Side-chain replacements in a minibinder against a putative nucleoside diphosphate kinase regulator

Target, from Roseobacteraceae, possibly a single domain of the protein: MESHMTQLRKSSRGFGRRPKVVICSDTLDRLESLAEGALQRNPDLADRLLGELGRARIVPPARLPANVVAIGRAVTYRDETTGLAKSVVPVFPEDADIARGRISVLTPIGVALIGLAEGAAIPWETRDGSRRVLSVLSVTSQDAAEGLEA

Starting binder, 92 residues: GSESSWSAEEKREKAKELLEIADIPEDWFDEKFAERVKALLEYILDLVDGGGGDDEESEEEKRELREELKDLKEDFKDQYPDVIRLLEKLVN

Here is the predicted structure of the unmutated complex.
Amino acid sequence: MESHMTQLRKSSRGFGRRPKVVICSDTLDRLESLAEGALQRNPDLADRLLGELGRARIVPPARLPANVVAIGRAVTYRDETTGLAKSVVPVFPEDADIARGRISVLTPIGVALIGLAEGAAIPWETRDGSRRVLSVLSVTSQDAAEGLEA
Amino acid sequence: GSESSWSAEEKREKAKELLEIADIPEDWFDEKFAERVKALLEYILDLVDGGGGDDEESEEEKRELREELKDLKEDFKDQYPDVIRLLEKLVN
């Protein structure tokens, strides 16, 4: 029992260094308002987003790196346990279109990814309590949706 | 939205499409939302397939669906508003 608890605590501490989060100053107020508006109905998710925003490096639009997850950018991430990759575009709720992978940033995966750079890895917990690692493989500055002219 | 109502076949197709979305993106859906949406869609499909259109029992079931959808909307309006709009169209 005690050796298993010690190993679990060591794993948690290795996971305790969170990757840097960079947020564009032109979206910060809307992100904060979105999270604050959800505090009553979805306190855990709202608190997670506010926590990420509170520790973020805030930069003006001209200094936002192209490889950082931001509203409207396509993100490819990989579950390092299964090897499966998926793509999403974090958006504000009014722009959600889940059939095309455009998801509200105020969802578990949206909160986990916002502000992360390519190469970042984050802990992820599945519904059944399994722990996984998600890695940001690529960020595209514009939506690659079918409606864009090639 | 009663202006552009779907036929029973169109509702069945849309409900099946939403069920696939709710099952596939496990990473994207809040667990409580996924469970409630799935239950709603299965109930809608039973109602459409069962032919329970206009009798008193069917109208009461539709009223209960609208109330559950209203509660779902309040709980998740900032997370999945697009899915909620599709559900509203299925229930009307």

The site on the target combined hydrophobic residues, including Val88, Ile98, Leu106, Ile109 and Trp124, with the positive side chains of Arg41, Lys86 and Arg127. The binder met it mainly with two loops and the adjoining helix ends, around positions 26 to 31 and 78 to 83. Its Trp28 lay against the target's Val88, Ile98, Gly101 and Ile103. Every structure and binding effect described here was computed, and none was measured.

The first mutant changed the binder's glutamine 79 to glutamate. The glutamine had hydrogen-bonded to the target's Asn42 and rested against Leu45 and Leu106. The replacement was predicted to strengthen binding. Glu79 kept the Asn42 and Leu106 contacts, left Leu45 and formed a salt bridge with the target's Arg41. That arginine also paired with the binder's Asp78 and lost its bridge to Glu74. Adding negative charge beside an arginine, with little change in shape, probably explained the gain. This mutant became the working design.

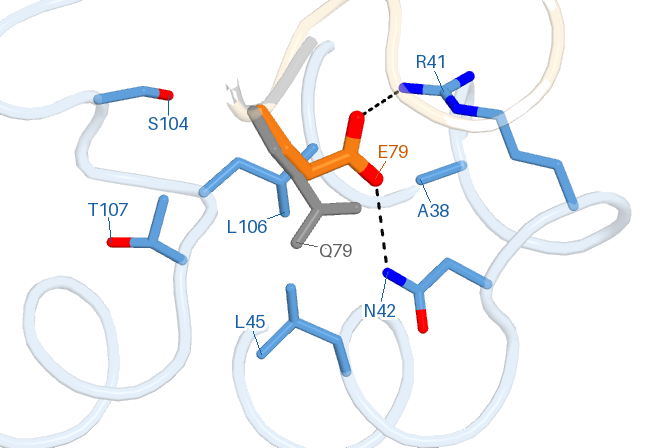
Glutamine 79 to glutamate near the target's Arg41, Asn42 and Leu106, with the old side chain gray, the new one orange and target residues blue. Here and below, any dashes link polar atoms that lie close in one sampled model; the discussion ignores those that don't recur across predictions.

Proline 81 to alanine was tried with aspartate 82 to leucine. The proline had touched the target's Pro93 and Ala96, while the aspartate hydrogen-bonded to the backbone of Asp97 and Ile98, despite the nearby negative charge of Asp97. Predicted binding was much weaker, and the binder could not be placed reliably. Leucine cannot make those side-chain hydrogen bonds, and alanine lacks proline's rigidity, so either replacement could have unsettled the start of this helix.

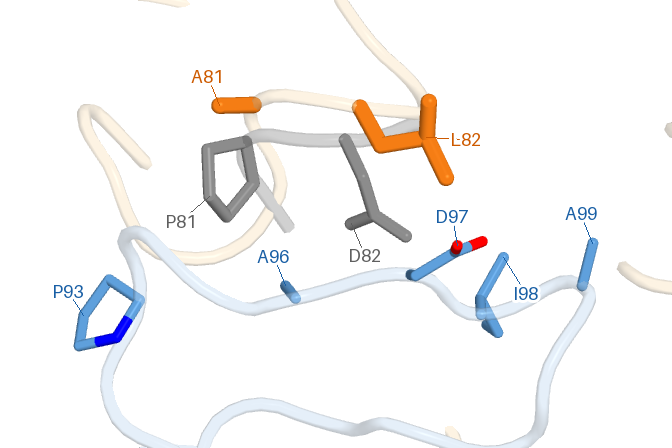
Aspartate 82 to leucine and proline 81 to alanine, laid onto the earlier design's pose near the target's Pro93, Ala96, Asp97 and Ile98.

Aspartate 27 to glutamate came with valine 48 to leucine. Asp27 had a hydrogen bond to the target's Tyr77, a salt bridge with Lys86 and a contact with Trp124; Val48 had no lasting target contact. The pair was predicted to be beneficial. Glu27 preserved those interactions, leaned on Tyr77 and Ile109, and made a backbone-to-backbone hydrogen bond with Ile109. Its extra methylene may have improved packing while retaining the charge, although Leu48, still without a target partner, could have helped through the fold. Both entered the working design.

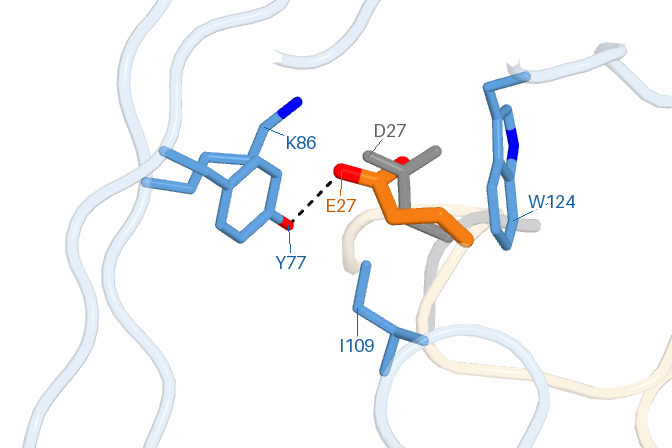
Aspartate 27 to glutamate among the target's Tyr77, Lys86, Ile109 and Trp124.

The next mutant combined glutamate 27 to tyrosine, phenylalanine 76 to leucine and glutamate 79 to glutamine. The glutamates had bridged to the target's Lys86 and Arg41, respectively, and Phe76 had grazed Arg41 and Asn42. Together these were predicted to weaken binding severely. No dependable binding arrangement emerged. Removing an acid from each loop was a plausible cause, as was the bulk of tyrosine, but the effects could not be separated.

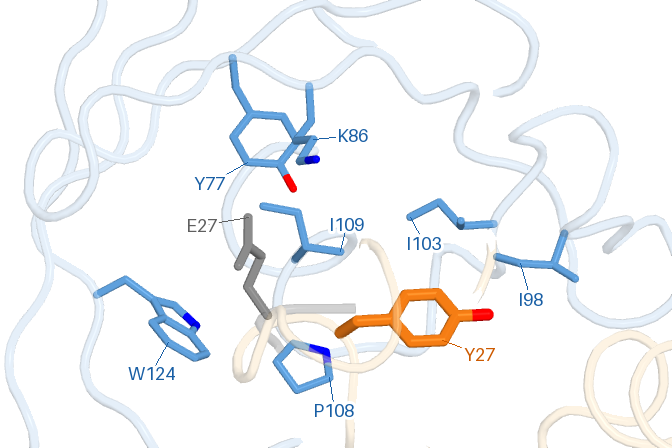
Glutamate 27 to tyrosine near the target's Tyr77, Lys86, Ile109 and Trp124.

Phenylalanine 76 to leucine was then made alone, at the position that had skimmed the target's Arg41 and Asn42. Predicted binding was weaker. Leu76 still brushed Arg41, and in the other loop the binder's Phe29 lost its backbone hydrogen bond to the target's Arg127. The local contacts explained little; the aromatic ring may have supported the binder's own loop.

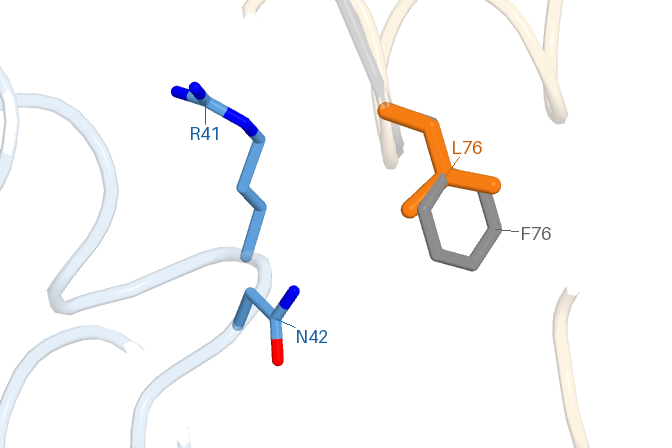
Phenylalanine 76 to leucine beside the target's Arg41 and Asn42.

Glutamate 26 to tryptophan was paired with glutamate 74 to glutamine. Glu26 had lain against the target's Thr126 and Arg127, hydrogen-bonding to the latter's backbone, while Glu74 hardly reached Arg41. The combination was predicted to be deleterious. Trp26 settled against Trp124 and Thr126 instead, Gln74 stayed marginal, and the binder's Asp75 lost a backbone hydrogen bond to Arg41. The large indole may have fitted this edge poorly, though neither replacement was tested alone.

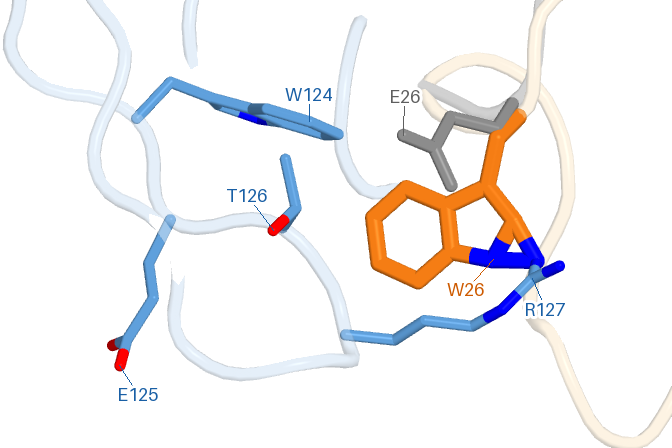
Glutamate 26 to tryptophan near the target's Trp124, Thr126 and Arg127.

Proline 25 to asparagine, glutamate 31 to aspartate and leucine 47 to methionine were introduced together. Pro25 had touched the target's Lys86, Glu31 had touched Arg127, and Leu47 had no regular target partner. Predicted binding was stronger. Asn25 hydrogen-bonded to Lys86 and Asp31 formed a salt bridge with Arg127, while Met47 remained out of contact. The binder's Ile24 gained a backbone hydrogen bond to Lys86, and its Ile21 and Asp30 met the target's Ala99 and Pro108, respectively. Better polar pairing with the basic residues was a likely reason, though no single replacement could be credited. All three joined the working design.

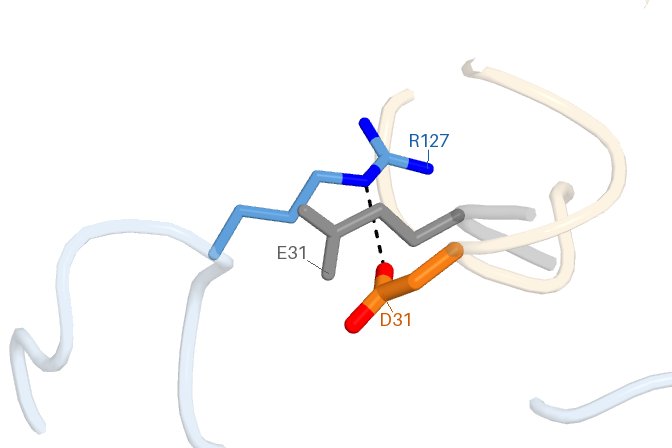
Glutamate 31 to aspartate beside the target's Arg127.

Aspartate 23 to glutamate altered a binder helix position with no persistent target contact. It was predicted to be neutral. The longer acid found no partner either, and the working design was unchanged.

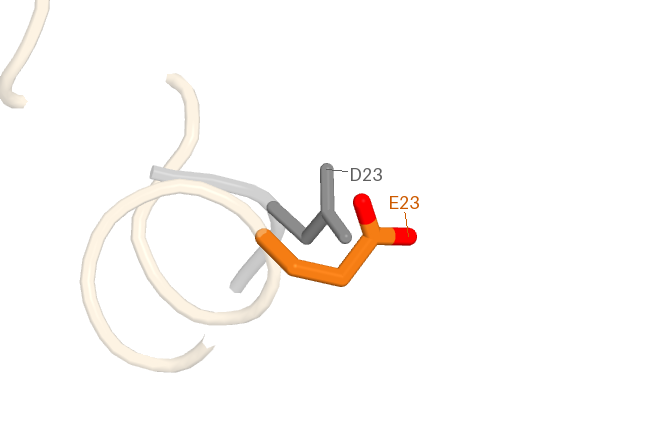
Aspartate 23 to glutamate, with no target residue close enough to draw.

Lysine 77 to proline replaced a binder side chain that had rested against the similarly charged Arg41 of the target. Predicted binding stayed about the same, so the lysine was retained. Proline still touched Arg41, but hydrogen bonds from Glu79 to the target's Asn42 and from the Phe29 backbone to Arg127 disappeared. These losses may have offset any relief of charge repulsion.

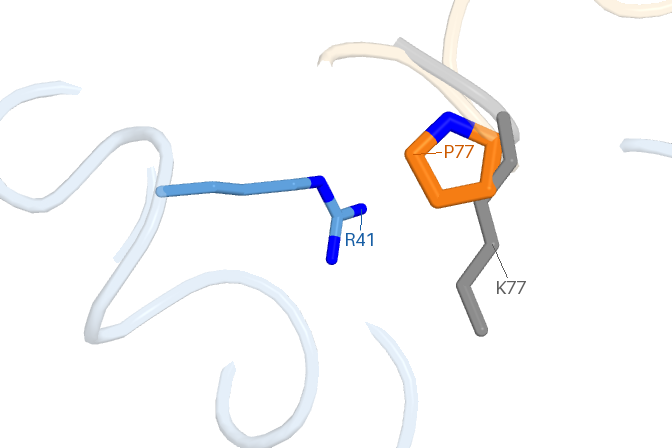
Lysine 77 to proline beside the target's Arg41.

Glutamate 27 to methionine was combined with lysine 77 to asparagine. Glu27 had bonded to the target's Tyr77 and Lys86, and the binder's Lys77 had lain by Arg41. This mutant was predicted to weaken binding. Met27 contacted the target's Pro108, Ile109, Trp124 and Leu134 but gave up both of those polar links, and Asn77 had no steady partner. The binder's Glu26 also switched from Arg127 to Arg132. Hydrophobic contact apparently did not compensate for the missing carboxylate, although the asparagine may have shared responsibility.

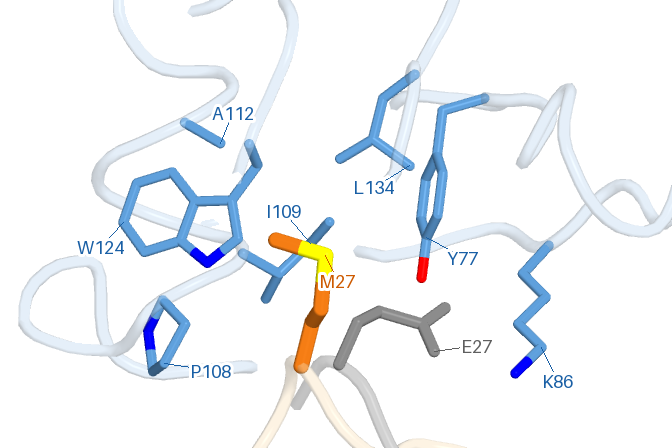
Glutamate 27 to methionine among the target's Tyr77, Lys86, Pro108, Ile109, Trp124 and Leu134.

Glutamate 17 to lysine accompanied phenylalanine 76 to tyrosine. Glu17 had not engaged the target, and Phe76 had only grazed Arg41. The predicted effect was neutral, and neither was adopted. Lys17 made no stable contact, while Tyr76 lightly touched the target's Arg41 and Asn42. Tolerance of tyrosine, unlike leucine, suggested a preference for an aromatic ring here.

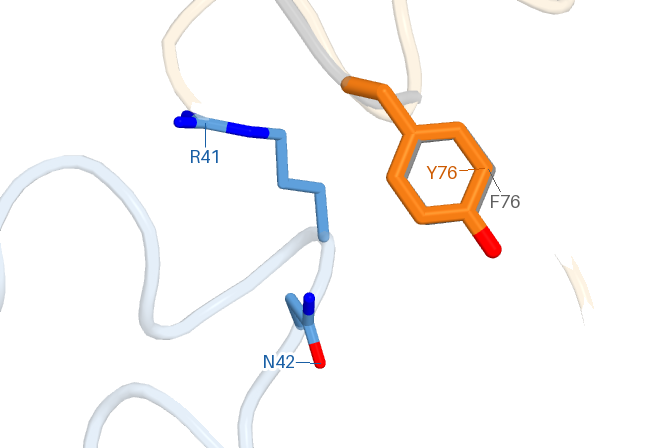
Phenylalanine 76 to tyrosine beside the target's Arg41 and Asn42.

Glutamate 17 to lysine was also made by itself, reversing the charge of a binder residue without a target partner. Predicted binding was essentially unchanged. The lysine likewise stayed out of contact, so it probably had not masked a tyrosine effect in the preceding mutant.

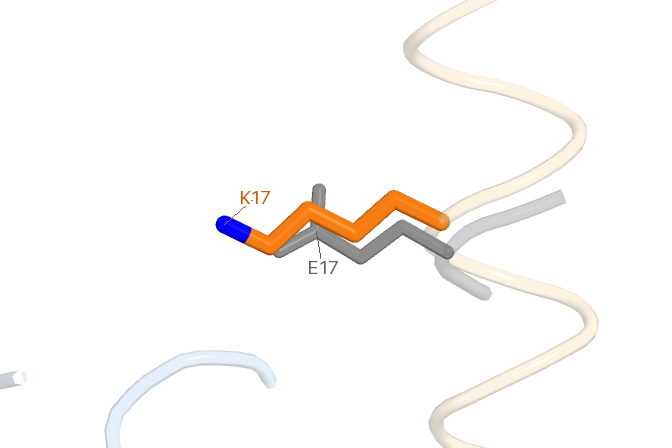
Glutamate 17 to lysine, with no target residue near enough to show.

Aspartate 75 to glutamate lengthened a binder residue whose backbone hydrogen-bonded to the target's Arg41. The replacement was predicted to be neutral and was not kept. Glu75 made the same bond, which presumably depended little on side-chain length.

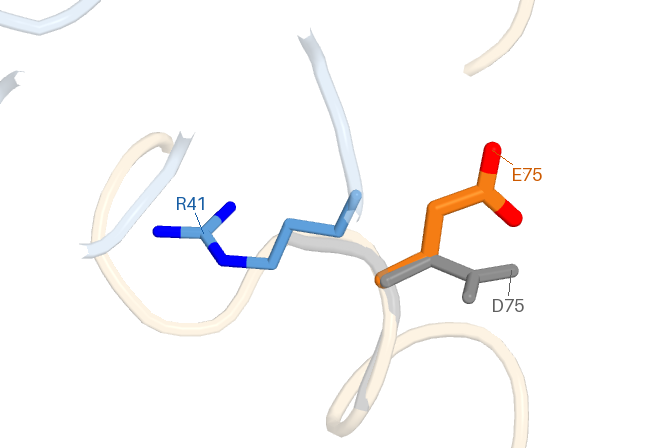
Aspartate 75 to glutamate beside the target's Arg41.

Glutamate 17 to lysine and lysine 77 to proline were then combined. Of the old residues, only Lys77 had touched the target, at Arg41. There was no appreciable change in predicted binding. Pro77 kept that contact and Glu79 again lost its hydrogen bond to the target's Asn42. Replacements that were neutral separately offered nothing more together.

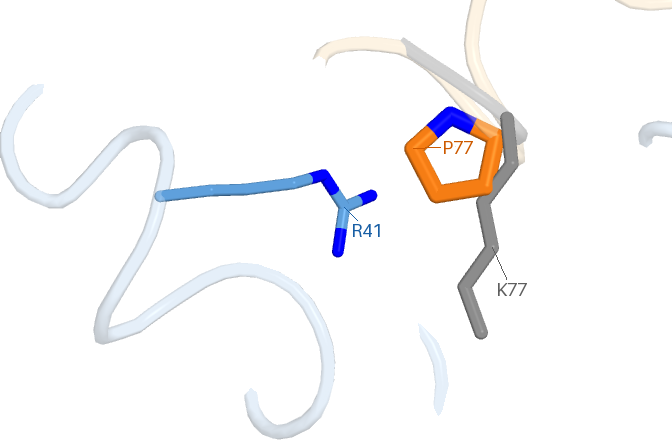
Lysine 77 to proline, from the double mutant, beside the target's Arg41.

Another mutant carried glutamate 26 to methionine, glutamate 79 to alanine and tyrosine 80 to lysine. Glu26 had bridged to the target's Arg127, Glu79 had bonded to Arg41 and Asn42, and Tyr80 had lain against Ile98 and Thr107. Predicted binding was far weaker. Met26 lost steady contact. Ala79 touched Leu106 and made a backbone hydrogen bond to Ser104, but lost both earlier polar partners, and Lys80 retained only Thr107. The binder's Asp31 also lost its bridge to Arg127. Stripping acids and an aromatic ring while adding positive charge probably suited this site badly, though the individual costs were unresolved.

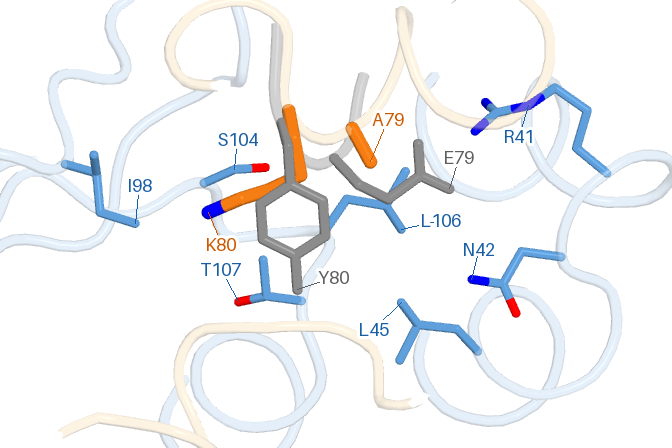
Glutamate 79 to alanine and tyrosine 80 to lysine near the target's Arg41, Asn42, Ile98, Leu106 and Thr107.

Glutamate 26 to valine was tested alone, at the residue holding a salt bridge and backbone hydrogen bond with the target's Arg127. It was predicted to be neutral, and the glutamate stayed. Val26 had no lasting contact, and the binder's Phe29 lost its backbone bond to Arg127. These links thus appeared dispensable, so their loss alone was unlikely to explain the earlier mutants with tryptophan or methionine here.

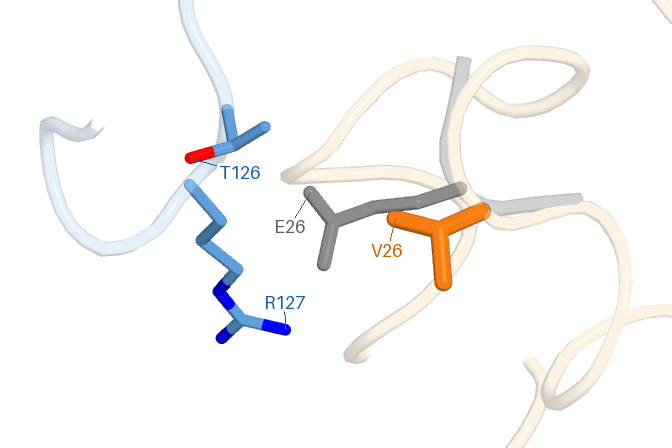
Glutamate 26 to valine near the target's Thr126 and Arg127.

Tryptophan 6 to leucine changed a binder loop residue that had no consistent contact with the target. Predicted binding hardly moved. Leucine stayed off the interface too, and was not adopted.

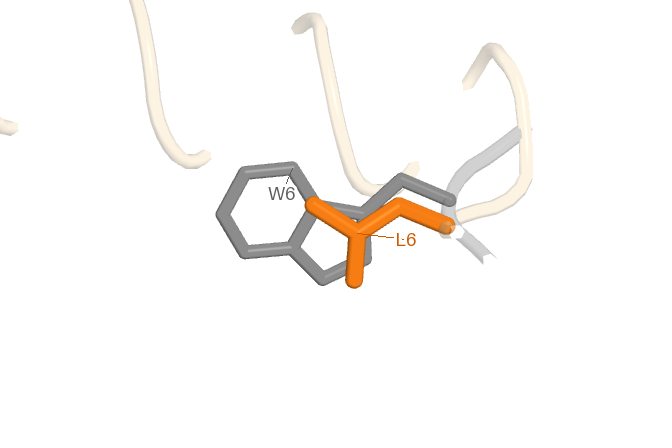
Tryptophan 6 to leucine, with no target residue within drawing range.

Glutamate 74 to lysine reversed the charge of a binder residue that only brushed the target's Arg41. This was predicted to be neutral and was not retained. Lys74 remained peripheral, pointing to position 26 as the likelier problem in the earlier tryptophan and glutamine pair. The Phe29 backbone bond to the target's Arg127 vanished once more without evident cost, making it a poor explanation for the Leu76 result.

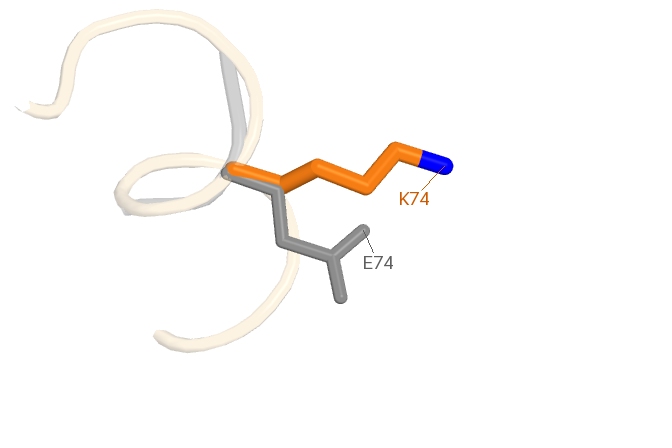
Glutamate 74 to lysine, with no target residue close enough to draw.

The best design overall carried Asn25, Glu27, Asp31, Met47, Leu48 and Glu79. Its predicted binding was much stronger than that of the starting binder, and its interface was modelled with confidence.

Final sequence: GSESSWSAEEKREKAKELLEIADINEEWFDDKFAERVKALLEYILDMLDGGGGDDEESEEEKRELREELKDLKEDFKDEYPDVIRLLEKLVN

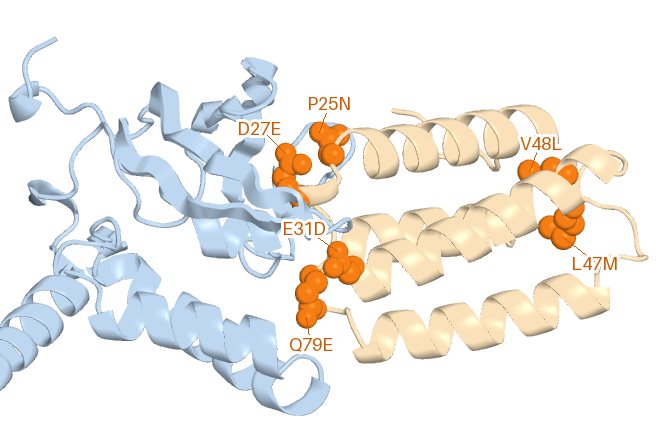
The whole final complex, with the target pale blue, the binder pale orange and side chains that differ from the start as orange spheres.

The predictions favored acidic and polar side chains facing the target's basic residues. The clearest case was glutamate at binder position 79, which paired with Arg41 alongside Asp78. Glutamate at 27 appeared to suit Tyr77 and Lys86 while packing against Ile109 and Trp124. Asparagine at 25 and aspartate at 31, facing Lys86 and Arg127, were favored as part of a group.

The binder's Trp28, Phe29, Tyr80 and Val83 surrounded the target's Ile98, with Pro81 and Asp82 holding the adjacent loop. These seemed worth preserving, although none was replaced alone, and an aromatic ring was preferred at 76. The predictions disfavored mutants that removed the acid at 27 or 79, put tryptophan at 26, or replaced Pro81 and Asp82 together. The replacements tried at 6, 17, 23 and 75, like valine at 26, lysine at 74 and proline at 77, were tolerated without predicted benefit.